Student: What is the target, and what is the starting binder? I have a DUF2922 domain-containing protein from Moorella thermoacetica.
Target sequence: MPTKRLELIFQNAAGRRTTLVIQEPRENLTEADVRAAMDLILARNIFTSPGGDLTAITGARIVTRDVTDIIAS
Starting antibody Fv, heavy chain (HC) and light chain (LC): VH: EVQLVESGGGLVQPGGSLRLSCAASGFTDDSDDHHWVRQAPGKGLEWVGAIIGVIGPANYADSVKGRFTISADTSKNTAYLQMNSLRAEDTAVYYCARFGDDDDDNGFAYWGQGTLVTVSS VL: DIQMTQSPSSLSASVGDRVTITCRASQVLDPVVAWYQQKPGKAPKLLIYANDKLQSGVPSRFSGSGSGTDFTLTISSLQPEDFATYYCQQHSKGLRTFGQGTKVEIK

Computed backbone of the complex, before any changes:
């Protein structure tokens, strides 16, 4: 079965990109859902990074991993 | 009326697991932060962690990282605290809490009444 | 390691007294501070948020002040219902840390 993760990509206070990862995100997330949550993360200072607090949204993506064994173990 | 109700507390042996629930009702906006705060008997308050319930990113205090997992079910307006590898020092009343409605209100305006977890042989 | 050092740990006061409780933040400057009241067997109640903003429904005898590393909760005229334990709480860098608490007792 393919696995999915949601990557929330922010800029931090050092000007660098940092990513929060959600494993197995729920189905049917919309751009509006994701943007609202990212806005809340920025407004409420719930998360930080080694380069400082999160300052801006850079993007968000779903990454799908599908593994097919050629030689089954 | 705004309510948070914790459940699932009880007695558990060291190394055991327990799952707490926090049912929320009466909230009129889509603010979706869920916090857990605990208080050992006769001691002060300790923030445990938080989740954004719609998409599920979570942050944890160092004392519980790797052992506790916060999750949420937005269709039930319920957050969960899964506690694994429990230790005697995890004995506490566990509260769920949420921020107030003001945009810059980072104080916990809403609290449940707490559920007691006792980790003992 | 971010800590909030609350003082005093306890105090005795009479109704009508002015009471001052302080918190000092370590290893962080200009945190955002909240203050809570807790009575035995009850959940904490938010009094002050964002350093100096009064929570809705909280009497105006409560006030918060401070900046940098030093923060203060003041009760201008102590009432019988104010005998409780008080906690400060900071947030910065994604973490929330509470002080150890100050118990206010009747003299």
């Amino acid at each position: 079965m393919p696995t999915k993760r949601l990557e929330l990509i922010f800029q931090n206070a050092a000007g660098r990109r940092t990513t929060l990862v959600i494993q197995e995100p729920r189905e049917n997330l919309t751009e509006a859902d994701v943007r609202a949550a990212m806005d809340l993360i920025l407004a409420r200072n719930i998360f930080t990074s080694p380069g400082g607090d999160l300052t801006a949204i850079t993007g968000a993506r779903i990454v799908t991993r599908d593994v097919t064994d050629i030689i089954a173990s | 009326e705004v309510q948070l109700v914790e459940s699932g507390g009880g007695l558990v042996q060291p190394g055991g697991s327990l799952r707490l629930s926090c049912a929320a009702s009466g909230f009129t906006d889509d603010s979706d932060d869920h916090h857990w705060v605990r208080q050992a008997p006769g001691k002060g308050l300790e923030w445990v962690g938080a989740i954004i319930g719609v998409i599920g990113p979570a942050n944890y205090a160092d004392s519980v990282k790797g052992r506790f997992t916060i999750s949420a079910d937005t269709s039930k307006n319920t957050a969960y605290l899964q506690m694994n590898s429990l230790r005697a020092e995890d004995t506490a009343v566990y509260y769920c809490a949420r921020f107030g409605d003001d945009d810059d209100d980072n104080g916990f305006a809403y609290w449940g009444q707490g559920t007691l977890v006792t980790v003992s042989s | 390691d971010i800590q909030m050092t609350q003082s005093p740990s306890s105090l005795s006061a009479s109704v009508g007294d002015r009471v001052t409780i302080t918190c000092r933040a370590s290893q962080v400057l200009d945190p955002v501070v909240a203050w809570y009241q807790q009575k035995p067997g009850k959940a904490p109640k938010l009094l002050i948020y964002a350093n100096d903003k009064l929570q809705s429904g909280v009497p105006s005898r409560f006030s918060g002040s401070g900046s940098g590393t030093d923060f203060t909760l003041t009760i201008s005229s102590l009432q019988p219902e104010d005998f409780a334990t008080y906690y400060c709480q900071q947030h910065s860098k994604g973490l929330r840390t509470f002080g150890q608490g100050t118990k206010v007792e009747i003299k």

Tutor: The structures are modelled, and every effect on binding given here comes from a computed interface score, not from an experiment. Residues are numbered sequentially along each chain, not by an antibody scheme.

In the model, HC CDR-H2 lies over a greasy patch. HC I55 is set among target L6, L8, L29, V34 and A37; HC I52 rests on target L40 and I46; and HC P57 covers target I22 and F47. The side chain of HC N59 hydrogen-bonds to the backbone of target I46 and packs on target F47. In CDR-H3, HC F99 lies against target R44 and I46, while the backbones of HC G100 and HC D105 hydrogen-bond to target R44. From CDR-L3, LC H91 packs on target N45, LC G94 hydrogen-bonds to it through its backbone, and the LC R96 side chain reaches the backbone of target R44 and N45. This is the first baseline.

Student: The first step edits CDR-H2 twice, G56N and N59G on HC. What happens?

Tutor: The pair is predicted to weaken binding, so the baseline stays. HC G56 only grazes target I22, but HC N59 holds the target I46 backbone and packs on target F47. Glycine has no side chain to do either, which may explain the loss, though the model places neither new residue reliably and the two edits aren't separated.

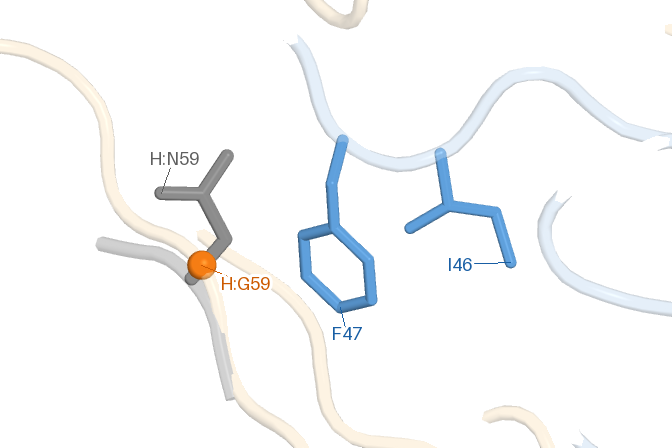
Close-up of HC N59G with target I46 and F47; the old side chain is gray, the new one orange and the target residues blue. Each close-up shows one of several predicted models, with close polar atoms joined by dashes; a bond that most other predictions lack is treated as absent in the text.

Student: Next is HC D102S, in CDR-H3. Does losing that acid matter?

Tutor: There is essentially no predicted change, and the baseline is kept. Both HC D102 and its serine replacement make only slight contact with target R44, so the side chain probably contributes little here.

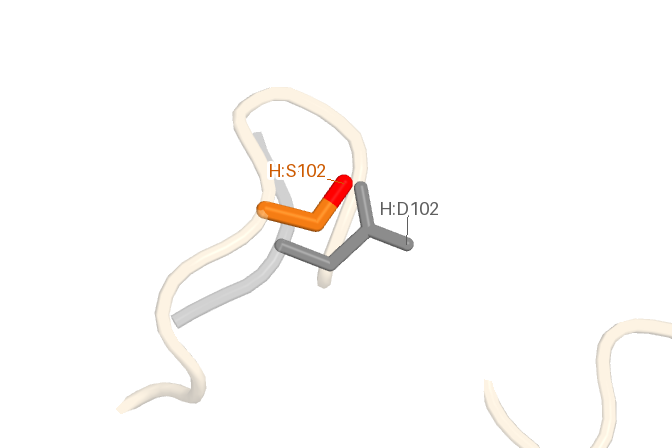
Close-up of HC D102S, with no target residue close enough to be drawn.

Student: What about HC S31H in CDR-H1 together with HC D102F in CDR-H3?

Tutor: That is a large predicted loss, and the edits are dropped. HC S31 has no lasting contact with the target and HC D102 has only a light one with target R44, so little was there to lose. Neither new ring has a dependable position in the model. Two bulky aromatics may crowd this edge, but the contacts can't confirm it or say which edit matters more.

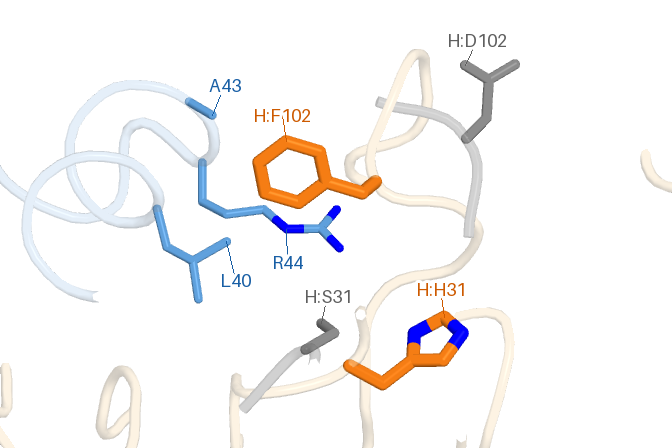
Close-up of HC D102F and HC S31H with target L40, A43 and R44.

Student: This step pairs HC I55F in CDR-H2 with LC H91D in CDR-L3. How does it do?

Tutor: It is a poorer predicted binder, and the baseline holds. HC I55 fills the greasy patch and LC H91 packs on target N45; neither replacement is placed with confidence. Phenylalanine is greasy too but larger, so size may be the trouble at HC 55. The LC edit could also share the blame.

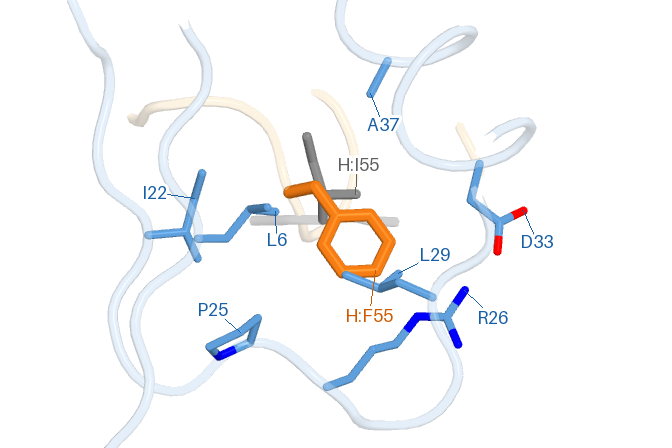
Close-up of HC I55F, laid onto the earlier design's pose, with target L6, I22, P25, R26, L29, D33 and A37.

Student: And HC S31I with HC F99Y?

Tutor: Binding is predicted to stay about the same, so neither edit is carried forward. HC I31 finds no steady partner, just like the serine. HC Y99 still packs on target R44 but gives up target I46, and LC H91 no longer packs on target N45. Why those losses cost nothing is not clear from the contacts.

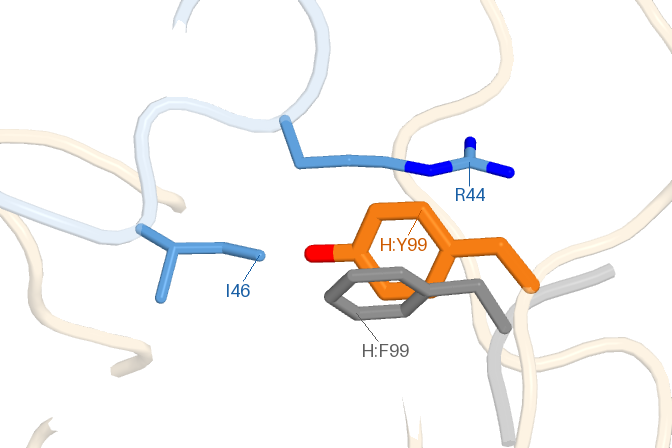
Close-up of HC F99Y with target R44 and I46.

Student: Now HC G56L in CDR-H2 and LC G94A in CDR-L3, two glycines replaced at once.

Tutor: Together they bring a predicted loss, and the baseline remains. HC G56 just brushes target I22, whereas the LC G94 backbone hydrogen-bonds to target N45. The model isn't sure where either new side chain goes. Added bulk where glycine fitted is a possible reason, but it can't be assigned to one site.

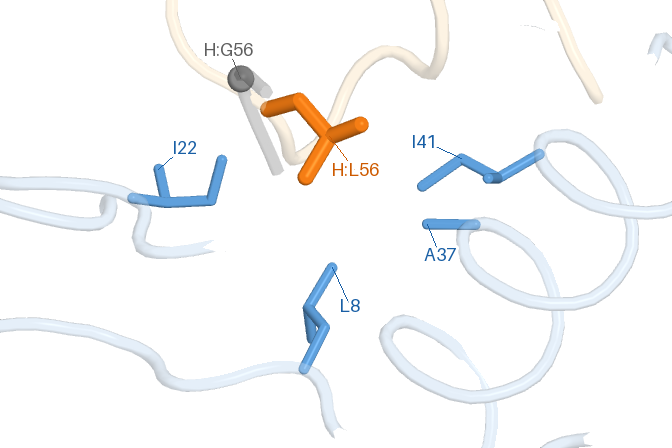
Close-up of HC G56L with target L8, I22, A37 and I41.

Student: What do HC I55T and LC G94E do?

Tutor: Binding is predicted to weaken greatly, and the pair is rejected. HC I55 sits among nonpolar target side chains and LC G94 offers its backbone to target N45; both replacements lack a trustworthy position. Threonine's polar hydroxyl is a plausible mismatch for the greasy patch, but the glutamate may be costly as well.

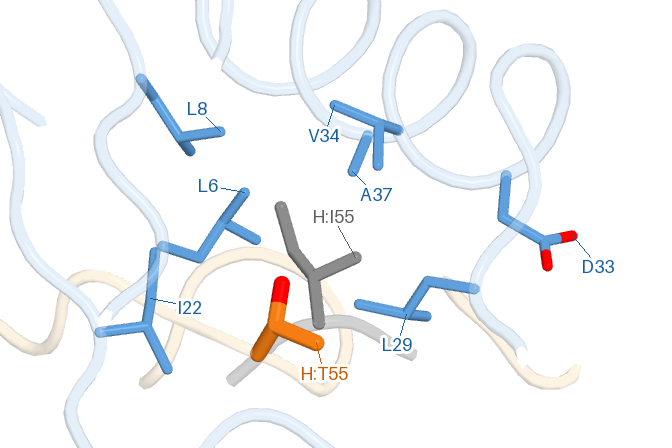
Close-up of HC I55T, laid onto the earlier design's pose, with target L6, L8, I22, L29, D33, V34 and A37.

Student: HC I55T appears again, this time with HC D102E. Is the result different?

Tutor: No, this too is a large predicted loss, and the baseline doesn't move. HC D102 had only a faint contact with target R44, and glutamate keeps its negative charge. That points suspicion at HC I55T, again for placing a polar group in a greasy patch, but neither new residue is confidently modelled and the pair is not separated.

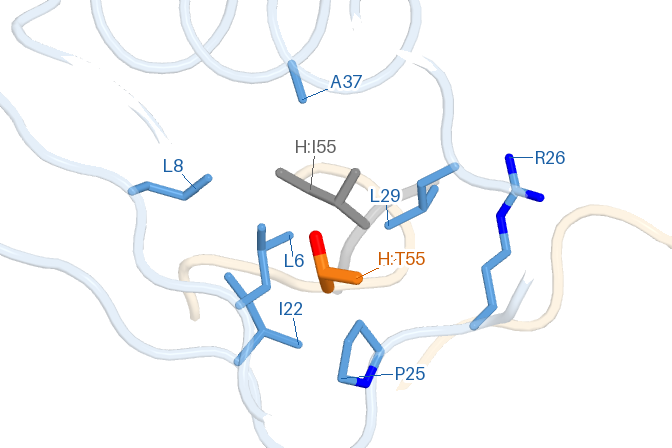
Close-up of HC I55T, laid onto the earlier design's pose, with target L6, L8, I22, P25, R26, L29 and A37.

Student: The next step joins HC N59M in CDR-H2 to LC K93S in CDR-L3.

Tutor: The combination is a much poorer predicted binder and goes no further. Methionine can't replace the hydrogen bond that the HC N59 side chain makes to the target I46 backbone, a likely source of harm. LC K93 only skims target N45, T48 and D53. Both new side chains are poorly defined, and this step alone can't apportion the loss.

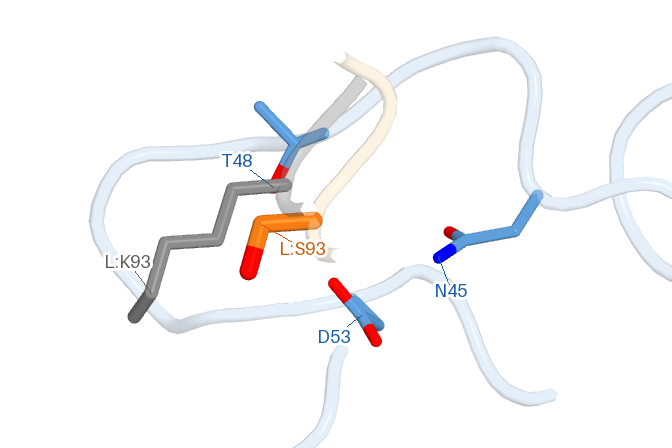
Close-up of LC K93S with target N45, T48 and D53.

Student: HC F99L is a single edit in CDR-H3. Is leucine good enough there?

Tutor: Not by this prediction: it weakens binding, and phenylalanine stays in the baseline. HC F99 packs on target R44 and I46, while the leucine has no settled pose. Leucine lacks the flat aromatic ring that can lie against an arginine, which may be why.

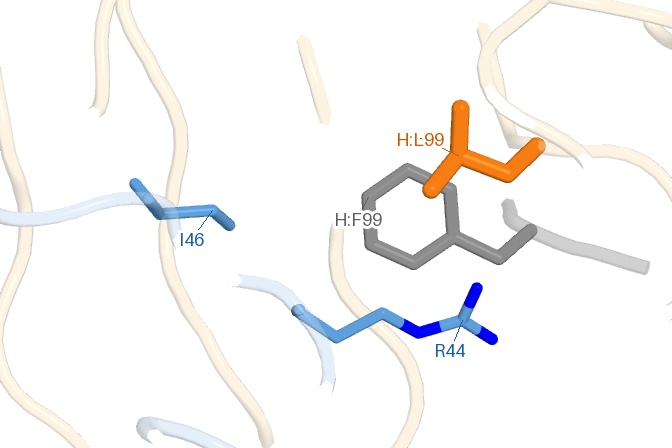
Close-up of HC F99L with target R44 and I46.

Student: Now HC I55V, also alone. It trims the side chain slightly.

Tutor: It is a better predicted binder and becomes the new baseline. HC V55 keeps target L8, V34 and A37 but drops L6 and L29, and the HC D102 backbone gains a hydrogen bond to target R44. Valine is smaller yet still nonpolar, so it may simply fit the patch more easily. That also agrees with the poor results of the steps carrying phenylalanine or threonine here.

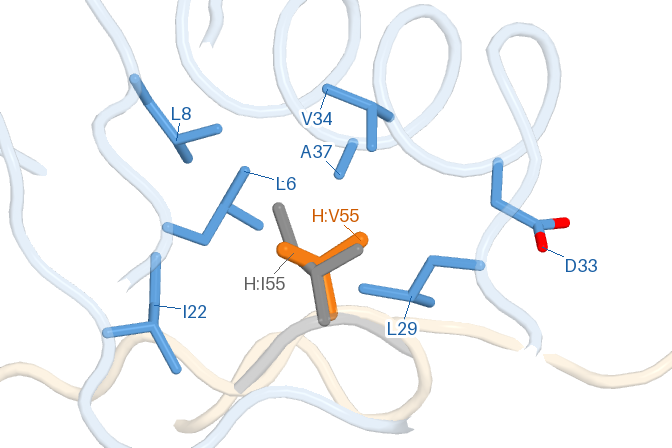
Close-up of HC I55V with target L6, L8, I22, L29, D33, V34 and A37.

Student: On that baseline, what does LC K93S do by itself?

Tutor: The prediction barely shifts, and the lysine is retained. Serine touches target N45, T48 and D53 as lightly as lysine did, although HC N106 stops packing on target R44. With LC K93S this neutral alone, HC N59M looks the likelier cause of the earlier large loss, allowing for the different baseline.

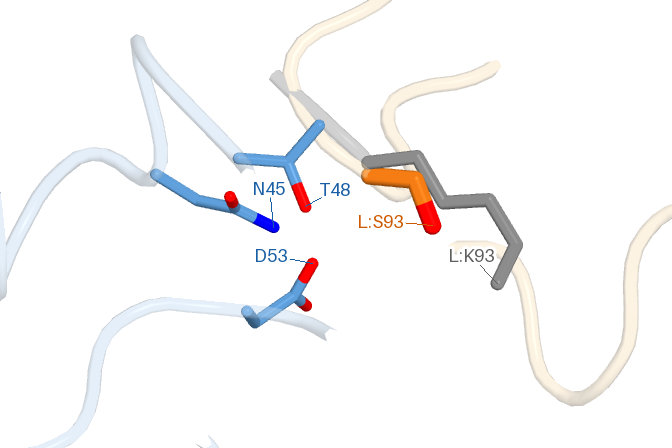
Close-up of LC K93S on the HC V55 baseline, with target N45, T48 and D53.

Student: Two CDR-H3 edits come next, HC G100P and HC D103L.

Tutor: They give a large predicted gain, and both enter the baseline. HC P100 trades a backbone hydrogen bond to target R44 for a light touch, but HC L103 now packs on target L40 and A43, where the aspartate only grazed R44. HC D33 also gains packing on target L40 and a salt bridge with R44. Those gains outweigh the lost contacts of HC D105, HC N106 and LC R96, it seems. A greasy side chain facing L40 and A43 is sensible chemistry, but the proline's share is unknown.

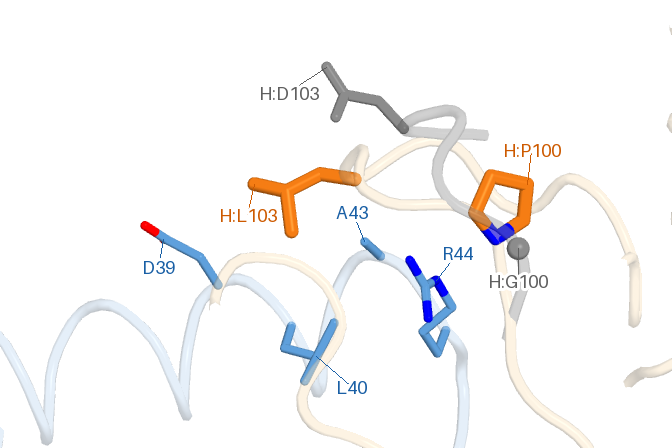
Close-up of HC D103L and HC G100P with target D39, L40, A43 and R44.

Student: Then HC P57A in CDR-H2 with HC F99T in CDR-H3.

Tutor: This pair is predicted to strengthen binding, and it is carried forward. HC A57 keeps the proline's packing on target I22 and F47. HC T99 still packs on target R44 and adds a hydrogen bond to it, a reasonable match for a small polar side chain beside an arginine. The backbones of HC L103 and HC D105 also hydrogen-bond to R44, and HC V55 regains target L6, while HC D33 stops packing on I46. Neither edit was tested alone.

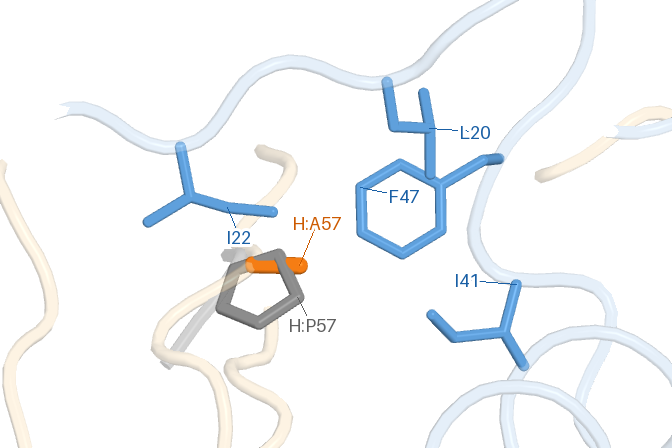
Close-up of HC P57A with target L20, I22, I41 and F47.

Student: What follows from HC D32F in CDR-H1 plus LC G94A?

Tutor: A large predicted loss follows, so the baseline is unchanged. HC F32 touches target L40 as faintly as the aspartate did. LC A94 keeps a backbone hydrogen bond to target N45 and even packs on I46, F47 and T48. Against that, HC S31 loses its hydrogen bond to target R44 and HC D33 its packing on L40, which may be part of the cost.

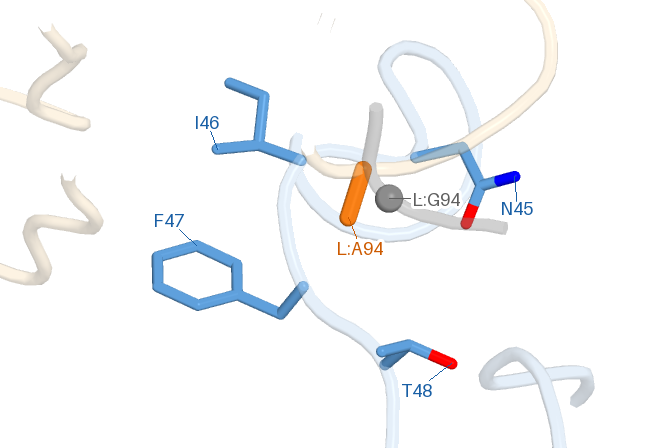
Close-up of LC G94A with target N45, I46, F47 and T48.

Student: LC K93S returns on the current baseline. Does it matter now?

Tutor: Still no real predicted difference, and lysine stays. The LC K93 backbone hydrogen bond to target D53 gives way to light contact with N45, T48 and D53, and HC D33 loses its packing on L40. The contacts don't show why this costs so little.

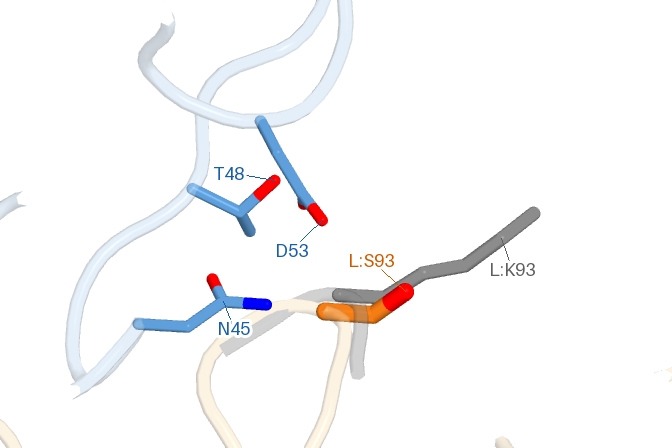
Close-up of LC K93S on the HC T99 baseline, with target N45, T48 and D53.

Student: And HC V54Q in CDR-H2 with HC L103E in CDR-H3?

Tutor: That makes a far poorer predicted binder, and both edits are discarded. HC Q54 actually adds hydrogen bonds to target R26 and D33 while still packing on D33. HC E103, however, loses the leucine's packing on target L40 and A43 and its backbone hydrogen bond to R44. A charged side chain suits that greasy spot badly, so it is the likelier culprit, though not a proven one.

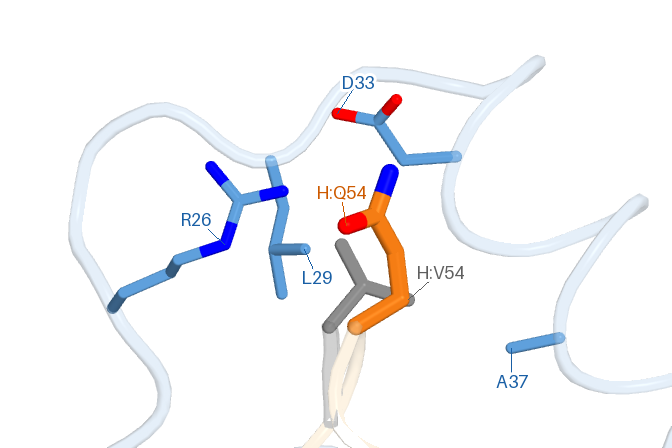
Close-up of HC V54Q with target R26, L29, D33 and A37.

Student: Last, LC G94A on its own.

Tutor: Alone, it is a predicted loss, and glycine remains. The contacts don't explain it: the LC A94 backbone bonds to target N45 and D53, and HC V54 gains a backbone hydrogen bond to R26. Since HC D32F with this edit fared worse still, HC D32F probably adds harm of its own.

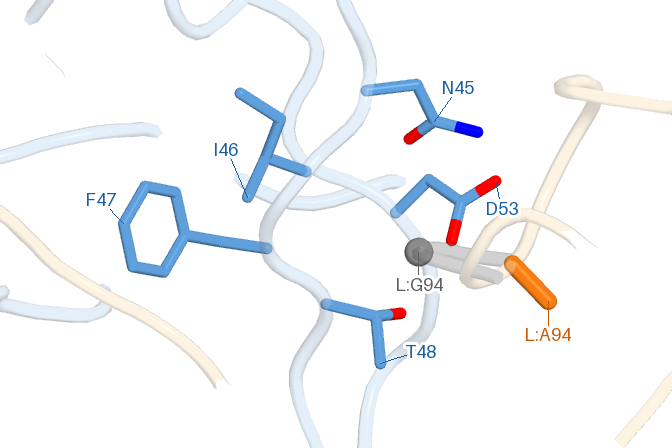
Close-up of LC G94A with target N45, I46, F47, T48 and D53.

Student: So which design is the overall best?

Tutor: The one carrying HC I55V, P57A, F99T, G100P and D103L, a far better predicted binder than the start.
Final design: VH: EVQLVESGGGLVQPGGSLRLSCAASGFTDDSDDHHWVRQAPGKGLEWVGAIIGVVGAANYADSVKGRFTISADTSKNTAYLQMNSLRAEDTAVYYCARTPDDLDDNGFAYWGQGTLVTVSS VL: DIQMTQSPSSLSASVGDRVTITCRASQVLDPVVAWYQQKPGKAPKLLIYANDKLQSGVPSRFSGSGSGTDFTLTISSLQPEDFATYYCQQHSKGLRTFGQGTKVEIK

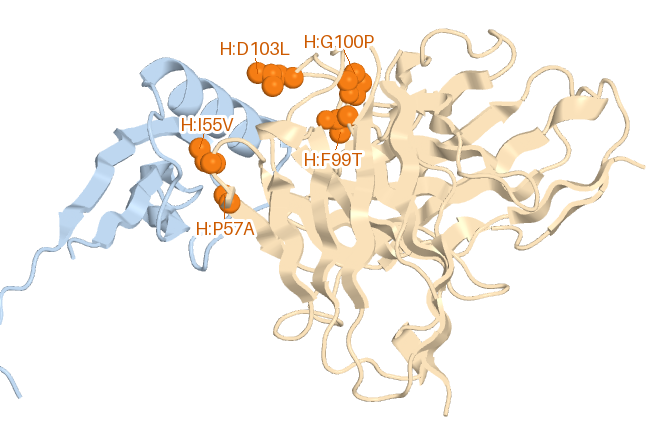
The whole final complex, with the target pale blue, the binder pale orange and the side chains that differ from the start as orange spheres.

Student: What does this target want from a binder, then?

Tutor: The predictions favor a compact, nonpolar side chain at HC 55, facing target L6 and A37. Valine is best there, while the steps with phenylalanine or threonine all lose. HC 59 should keep asparagine, which holds the target I46 backbone and packs on F47; glycine and methionine both appear in losing pairs. At HC 103, leucine suits target L40 and A43, and glutamate is best avoided, though both were tried only in pairs.

Target R44 is the polar centre. In the final model HC D33 forms a salt bridge with it, and HC S31, T99 and N106 hydrogen-bond to it. At HC 99, threonine belongs to a winning pair, tyrosine to a neutral one, and leucine alone loses on an earlier baseline. HC 57 tolerates alanine, at least beside HC T99.

On LC, glycine at 94 is favored over alanine, and 93 accepts lysine or serine equally. HC 102 accepts serine, but phenylalanine and glutamate occur only in heavily losing pairs. In short, the predictions favor small greasy residues over the hydrophobic patch and polar or acidic partners around R44, and they count against polar groups in the patch or extra bulk at LC G94.